The target was the Barstar (barnase inhibitor) domain-containing protein from Paenibacillus.

Target sequence: MPVHEFVIENRSDVENSSYLTYTRDSNGDLYREGLIVIEYTSIDDEFIEYINDSLNWISTWNPSTEQNGMGLNHIGVTLIDGSNLITFKGIIQSWADMLKYAPQKIILNRSYCILKSDLLKKLGKLVHLIERAEIETKCILHLGI

Starting minibinder sequence: GFHVTIRVAADGTKAVELLEQWARTRSGLQAEVRVEPEGDKLRITLIVKDPSEALQEALVRHLRRLEERYN

Predicted complex (target, then binder):
């Protein structure tokens, strides 16, 4: 299943490195180039698709094209920082809160199935990363599929 | 290898930028973007070596959306 990764990064490192790159190993684990272990969380593409309209309410930045935008680049990279982390956190937390009322097995698009507990764990981890980015004055870098 | 071809308006260079950015950020994934003029449009081909079936399906889906947006 293709995933979106969300990585906590220093904004200056993203802006000052034209080849800040990431590699997935054979187990699907994400590393920064040079096999540097990083802190991140992954969300399945089908779920990102499901909530995408609400994600389009977030002001975002494309570090490669140096352009402002709205929402995530599903092909490409996206940076979220500053007050936009508050909006991002609020949206993700709101989905996590709503999903508490979902059945144990969640079916999206008639064919994608995920356990509610697994999804809530991933969303909780993402909220935690966003909160750390706020506290540490860092950003969230989103890697599309 | 796996190929997806989309056709966008001749001024749809943002679609090219997004695909090239995608290919660059996944250094362990062997991917290439080819851009060719085709009449009054651009033909963009994404080539990926040995993608999973799930990645193939996602790439087709997302590239069709890029085509709809920039055609």
């Amino acid at each position: 299943m293709p995933v979106h990764e969300f990585v906590i990064e220093n904004r200056s490192d993203v802006e000052n490195s034209s080849y800040l790159t990431y590699t997935r190993d054979s187990n699907g684990d994400l590393y920064r180039e040079g096999l540097i272990v990083i802190e991140y969380t992954s969300i399945d593409d089908e779920f990102i698709e499901y909530i995408n309209d609400s994600l389009n309410w977030i002001s975002t930045w494309n570090p490669s094209t140096e352009q402002n935008g709205m929402g995530l680049n599903h092909i490409g990279v996206t940076l979220i920082d500053g007050s936009n982390l508050i909006t991002f956190k609020g949206i993700i937390q709101s989905w996590a809160d709503m999903l508490k009322y979902a059945p144990q097995k969640i079916i999206l698009n008639r064919s994608y199935c995920i356990l509610k507990s697994d999804l809530l764990k991933k969303l909780g981890k993402l909220v935690h990363l966003i909160e750390r980015a706020e506290i540490e004055t860092k950003c969230i870098l989103h890697l599309g599929i | 290898g796996f190929h997806v071809t989309i056709r966008v308006a001749a001024d749809g260079t943002k679609a090219v930028e997004l695909l090239e950015q995608w290919a660059r950020t996944r250094s362990g994934l062997q991917a290439e973007v080819r851009v060719e003029p085709e009449g009054d449009k651009l033909r963009i081909t994404l080539i990926v070596k040995d993608p999973s079936e799930a990645l193939q399906e996602a790439l087709v889906r997302h590239l069709r959306r890029l085509e709809e947006r920039y055609n």

All structures and binding outcomes described here were computed, and none was measured.

In the first step, R26K+A58G decreased the binder's predicted affinity for the target. Binder R26, in a loop, had formed a salt bridge with target E5 and hydrogen bonds to the backbone of G144 and I145, while A58 in helix 2 had rested against target P2. The variant could not be placed reliably on the target, so neither mutation could be blamed individually. The starting design remained the current lead.

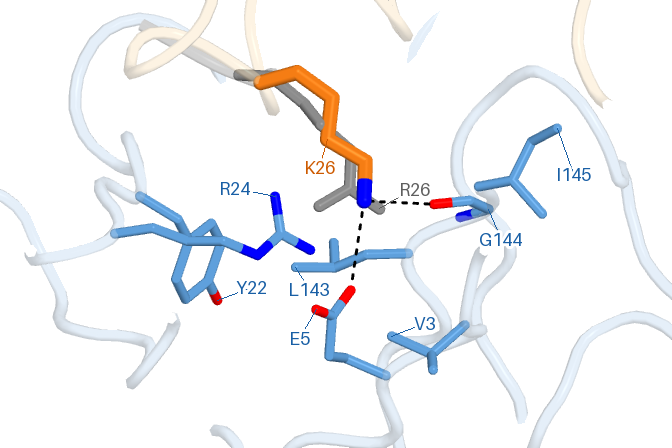
R26K is shown near target E5, G144 and I145, with the old side chain in gray, the new one in orange and target residues in blue. The close-ups each come from a single predicted structure, whose polar contacts are dashed; only those that persist from model to model count as bonds in the text.

Modelling of Q21M+L29Y against the target placed it far above the current lead. In helix 1, M21 gave up a hydrogen bond to target S64 but kept its packing against S64 and V77 and extended it to L20 and P63. In the loop, Y29 reached target I145, whereas leucine had found no stable partner. Greater nonpolar burial plausibly explained the gain, although the share of each mutation was unresolved. Both were carried forward.

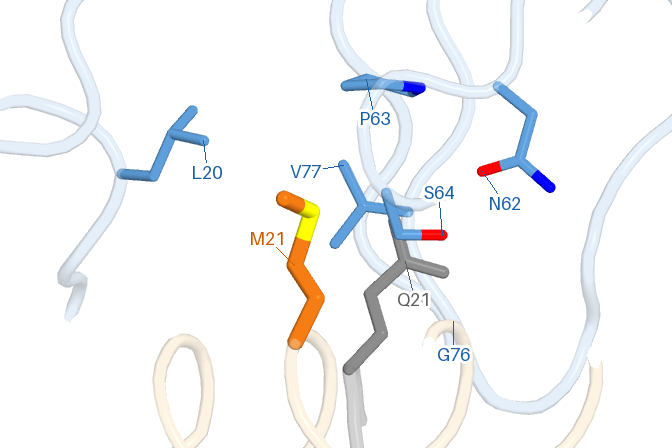
Q21M is shown with target L20, P63, S64 and V77.

The L18Q variant brought a gain in predicted affinity and became the current lead. Leucine at this helix 1 position had lain against target N73. Glutamine kept that contact, added one with G76, and hydrogen-bonded to target N62 and the backbone of I75. Its amide apparently satisfied polar groups that a hydrocarbon side chain could not.

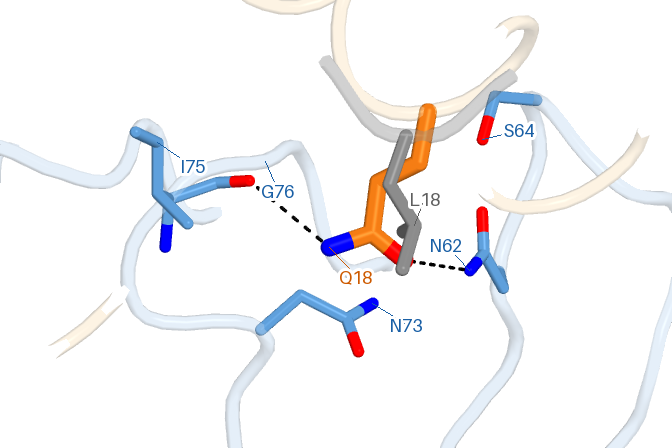
L18Q is shown with target N62, N73, I75 and G76.

When the binder took on L19Y, its predicted engagement with the target was severely impaired. Both residues met target I75 from helix 1, but with tyrosine, binder Q18 lost its contact with target N73, and binder T25 and S27 each lost a hydrogen bond to the backbone of target Y22. The larger ring may have disturbed the seating of the helix. L19 was retained.

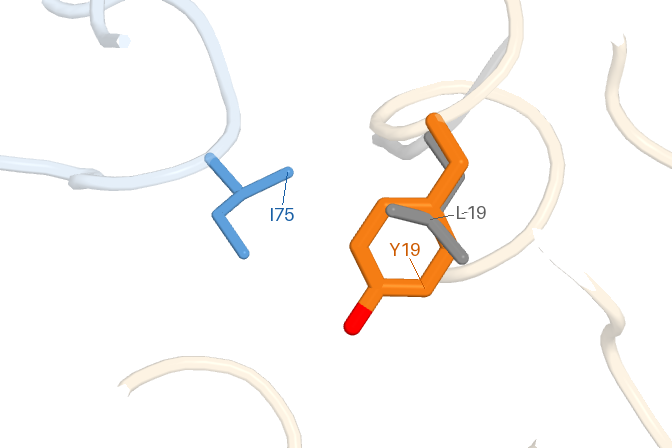
L19Y is shown beside target I75.

The next step assessed K14G, whose computed binding was on par with that of the current lead. Lysine in helix 1 had lain along target T65 and Q67, whereas glycine only grazed T65. The lysine's contacts therefore seemed to contribute little, and the mutation was not adopted.

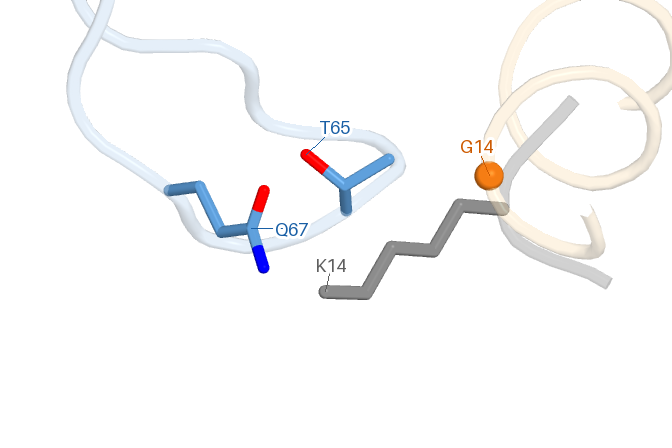
K14G is shown with target T65 and Q67.

The modelled grip on the target loosened with Q18I. Isoleucine touched target T65 but forfeited the hydrogen bonds to N62 and the I75 backbone, along with the packing against N73 and G76. Like the earlier leucine, it offered no polar group to this partly polar site, a likely reason for the loss. Q18 stayed.

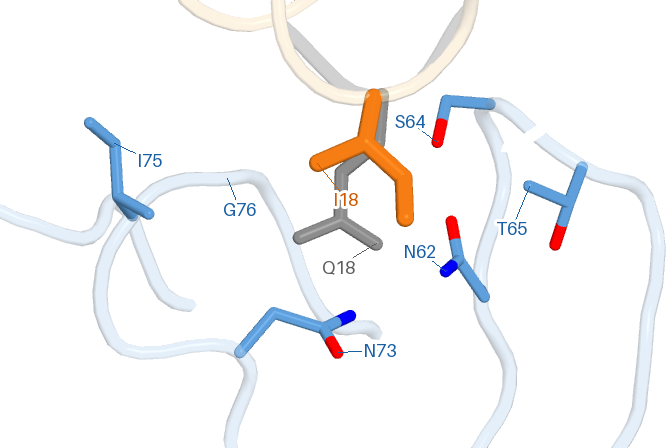
Q18I is shown with target N62, T65, N73 and I75.

Together, Q18H+H62R greatly decreased predicted affinity and were set aside. H18 preserved the contact with target N73 and the bond to the I75 backbone, but no longer engaged N62 or G76. In helix 2, R62 formed salt bridges with target D45 and E49, yet lost the histidine's packing against E49 and I145. Charge complementarity may have mattered less than close fit, although the two mutations could not be separated.

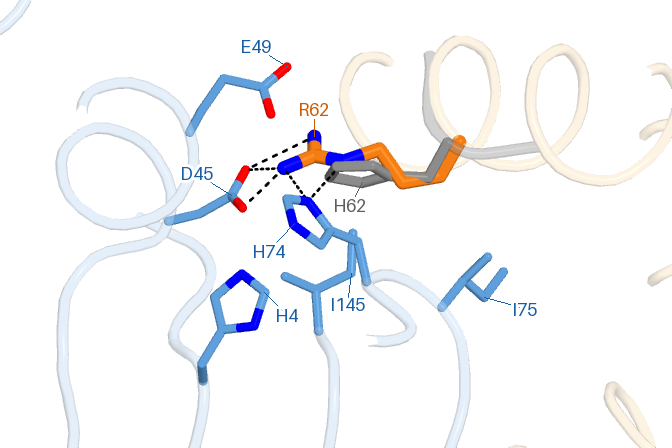
H62R is shown with target D45, E49, H74, I75 and I145.

The calculation placed R61K level with the current lead, which was kept. Lysine maintained the salt bridge from helix 2 to target D45 and also leaned on E49, while binder H62 lost its hydrogen bond to that glutamate. Either positive side chain appeared adequate beside this acidic patch.

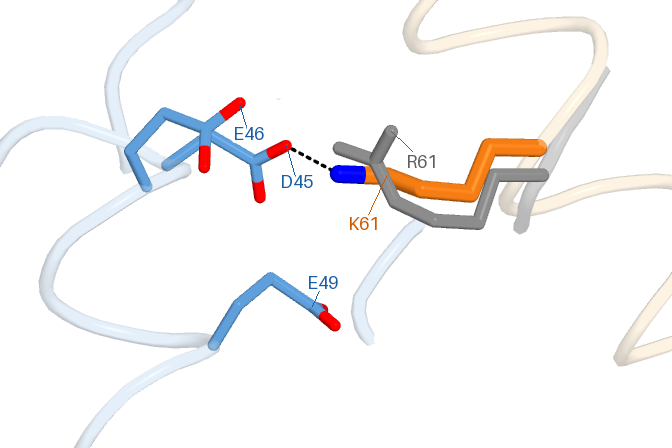
R61K is shown with target D45, E46 and E49.

Variant R26L gave a large loss in predicted affinity and was rejected. Arginine had paired with target E5 and donated hydrogen bonds to the backbone of V3, G144 and I145, whereas leucine merely lay against target R24. Removing a positive charge from the vicinity of that target arginine evidently did not compensate for dismantling the polar network.

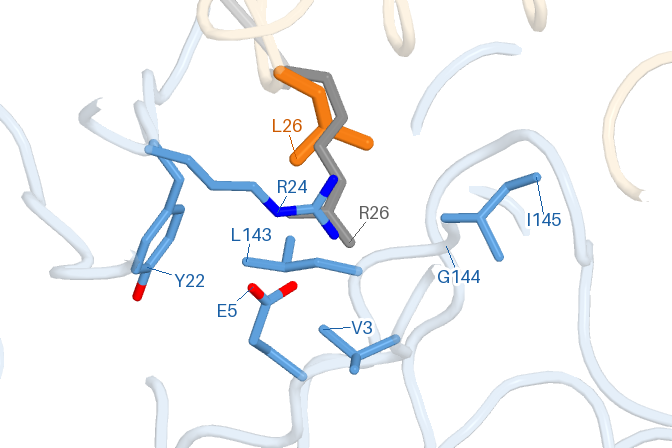
R26L is shown with target V3, E5, R24, G144 and I145.

With Q18S, engagement of the target was expected to be greatly impaired. Serine hydrogen-bonded to target N62 and S64, but lost the bond to the I75 backbone and the contacts with N73 and G76. Polarity alone thus seemed insufficient. Glutamine, which was retained, probably had the length to bond to both N62 and I75 while filling the space nearby.

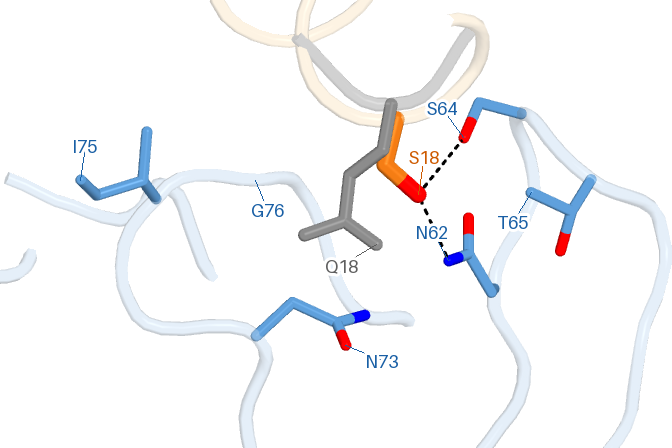
Q18S is shown with target N62, S64, N73, I75 and G76.

For T25V, computed binding was comparable to that of the current lead, and threonine was kept. Valine in this helix 1 position lost a hydrogen bond to the backbone of target L20 and packing against Y22 and L143. It preserved the main-chain hydrogen bond with target Y22 and the contact with V77, suggesting that a similarly branched side chain could manage without the hydroxyl.

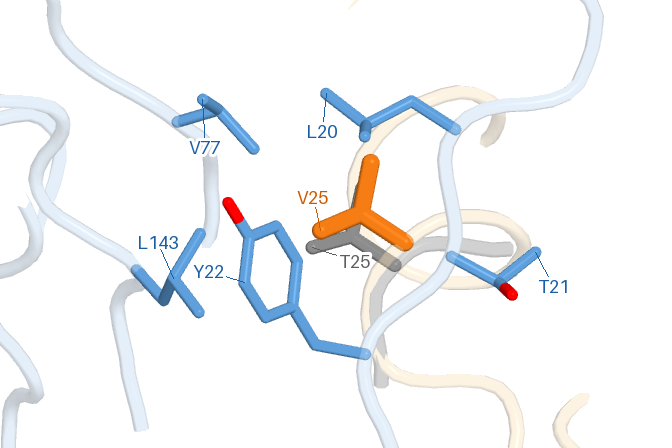
T25V is shown with target L20, Y22, V77 and L143.

The predicted hold of the W22H variant on the target weakened. Histidine in helix 1 reproduced the tryptophan's contacts with target I75, G76 and I145, and even added a hydrogen bond to the G76 backbone. These local contacts did not explain the decline, but binder Q18 and T25 both lost interactions, so the smaller ring may have supported its neighbours less well. W22 remained.

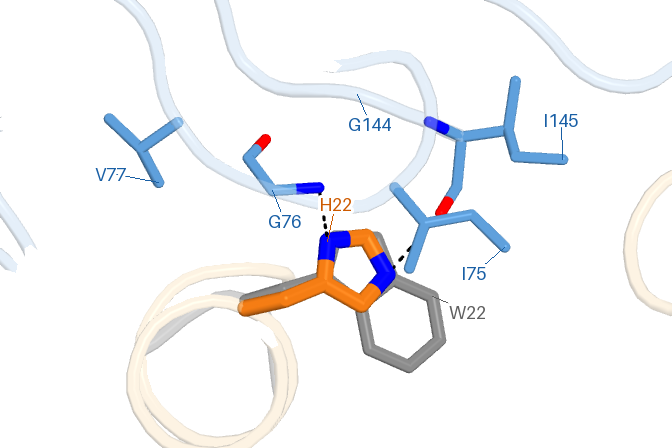
W22H is shown with target I75, G76 and I145.

Within the binder's loop, G28E increased predicted affinity. Glycine had only brushed target Y22 and T23, whereas glutamate lay against target R24 and formed a salt bridge with it. Binder W22 also gained contact with target G144, although binder R26 lost its links to target V3 and E5. The new charge pair plausibly outweighed those losses, and this variant became the current lead.

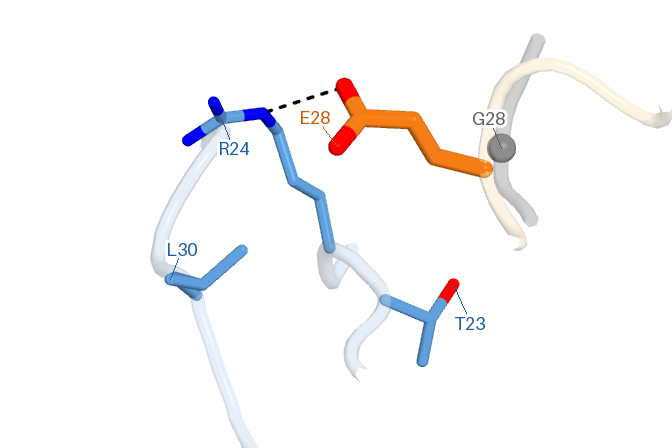
G28E is shown with target T23, R24 and L30.

Modelling put L59E+R61D far below the current lead, and neither mutation was kept. In helix 2, D61 lost the salt bridge to target D45, and E59 brought a carboxylate against the nonpolar target I75. The binder shifted, and its Q18 lost the hydrogen bond to target N62. Repulsion from the acidic patch and the cost of burying a charge were both possible causes.

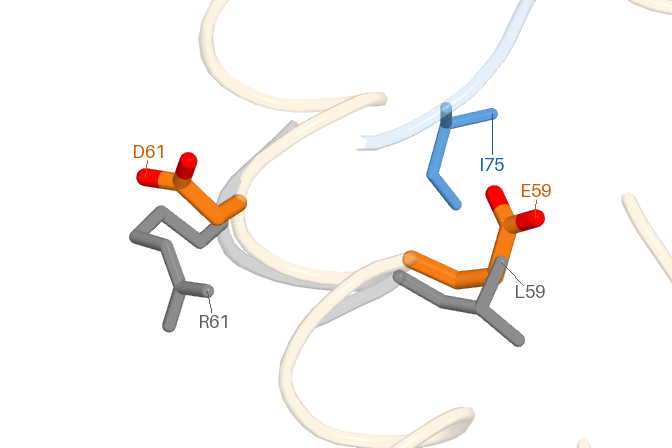
R61D and L59E are shown with target I75, the old binder being laid onto the new pose.

The E17Y+L55N variant showed a loss in predicted affinity and was not pursued. In helix 1, Y17 settled against target S64, which glutamate had scarcely reached. In helix 2, N55 all but abandoned the leucine's contact with target P2, and elsewhere binder W22 lost its hold on target G144. Poorer nonpolar cover of the proline was a reasonable explanation, though L55N was not tested alone.

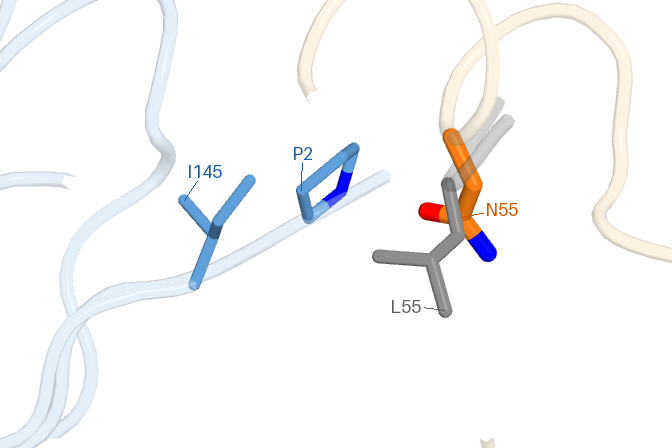
L55N is shown with target P2 and I145.

When the binder acquired E17P+E28M, its modelled engagement was impaired, leaving the current lead unchanged. M28 still lay against target R24 but could not form the salt bridge. P17 gained contact with target S64, yet proline lacks a backbone amide hydrogen and may have strained helix 1. Either mutation could have contributed.

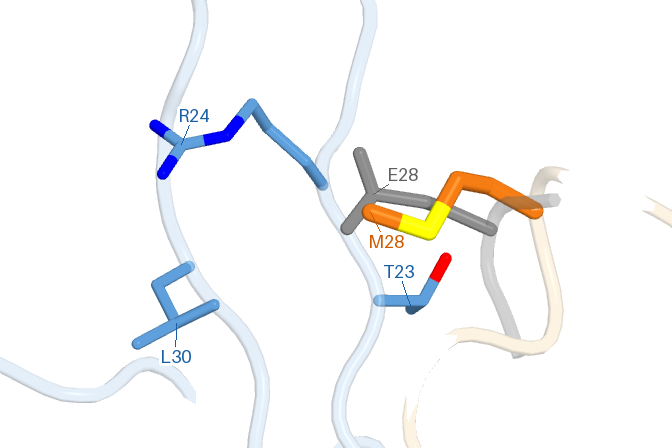
E28M is shown with target T23, R24 and L30.

The following step examined E17K+R24Q, whose predicted binding was about equal to that of the current lead. K17 made firmer contact with target S64 than glutamate had, while binder position 24 only skimmed target T21 with either residue. Both helix 1 sites appeared peripheral enough to tolerate this combined change of charge. The pair was not carried forward.

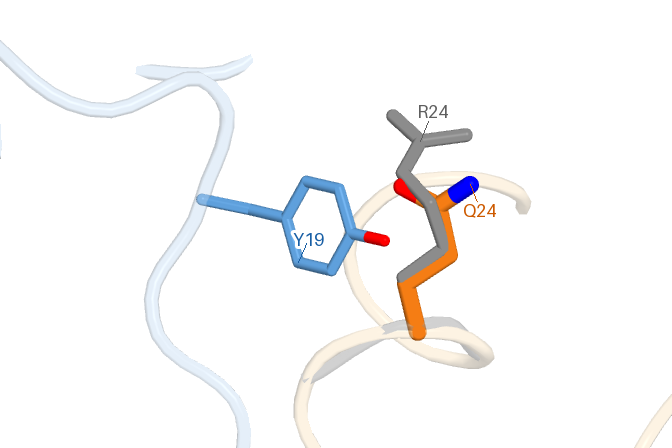
Binder mutation R24Q is shown with target Y19.

With L19T+W22R, the computed grip on the target loosened sharply, and no dependable bound arrangement emerged. Binder L19 and W22 had both covered target I75, and the tryptophan had also engaged G76, G144 and I145. Replacing them with a small polar residue and a charged one probably disrupted the nonpolar centre of the interface, although their separate effects were unknown. The pair was discarded.

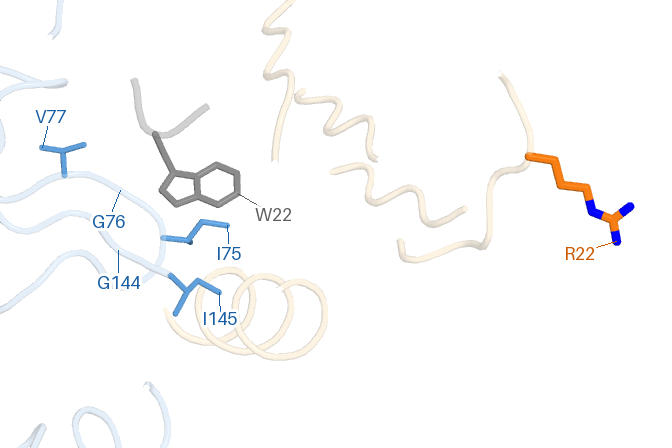
W22R is shown with target I75, G76, G144 and I145, the variant being laid onto the earlier design's pose.

The best design overall carried L18Q+Q21M+G28E+L29Y. Its interface was modelled with confidence, and its predicted binding ranked far above that of the starting design.

Final sequence: GFHVTIRVAADGTKAVEQLEMWARTRSEYQAEVRVEPEGDKLRITLIVKDPSEALQEALVRHLRRLEERYN

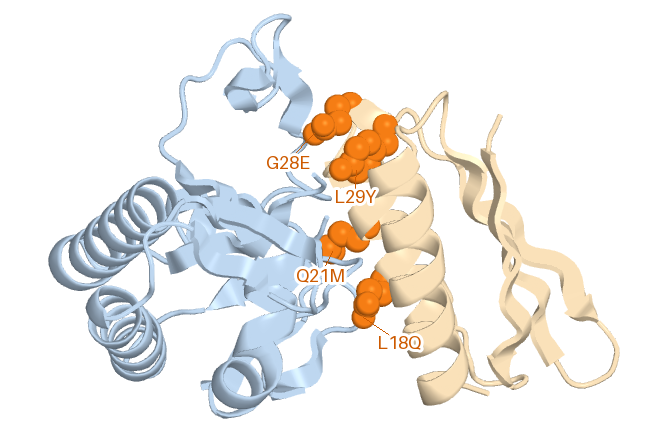
The whole final complex is shown with the target in pale blue, the binder in pale orange and the side chains that differ from the start as orange spheres.

Taken together, the predictions favored a binder that covered target I75, V77 and I145 with well-fitted nonpolar and aromatic side chains: leucine at 19, tryptophan at 22, and methionine at 21 together with tyrosine at 29. Around this centre they favored glutamine at 18 to link target N62 and the I75 backbone, arginine at 26 to bond to the target's C-terminal backbone, and glutamate at 28 opposite target R24. In helix 2, the preferred designs kept a positive residue at 61, along with H62 and R65, facing target D45 and E49, and L55 and A58 against target P2, although of these positions only 61 was varied alone.

Binder positions 14, 17, 24 and 25 tolerated at least some substitution. The predictions disfavored tyrosine at 19, histidine at 22, leucine at 26, and short or purely nonpolar side chains at 18. On the less direct evidence of paired mutations, they also argued against acidic residues at 59 and 61 and proline within helix 1.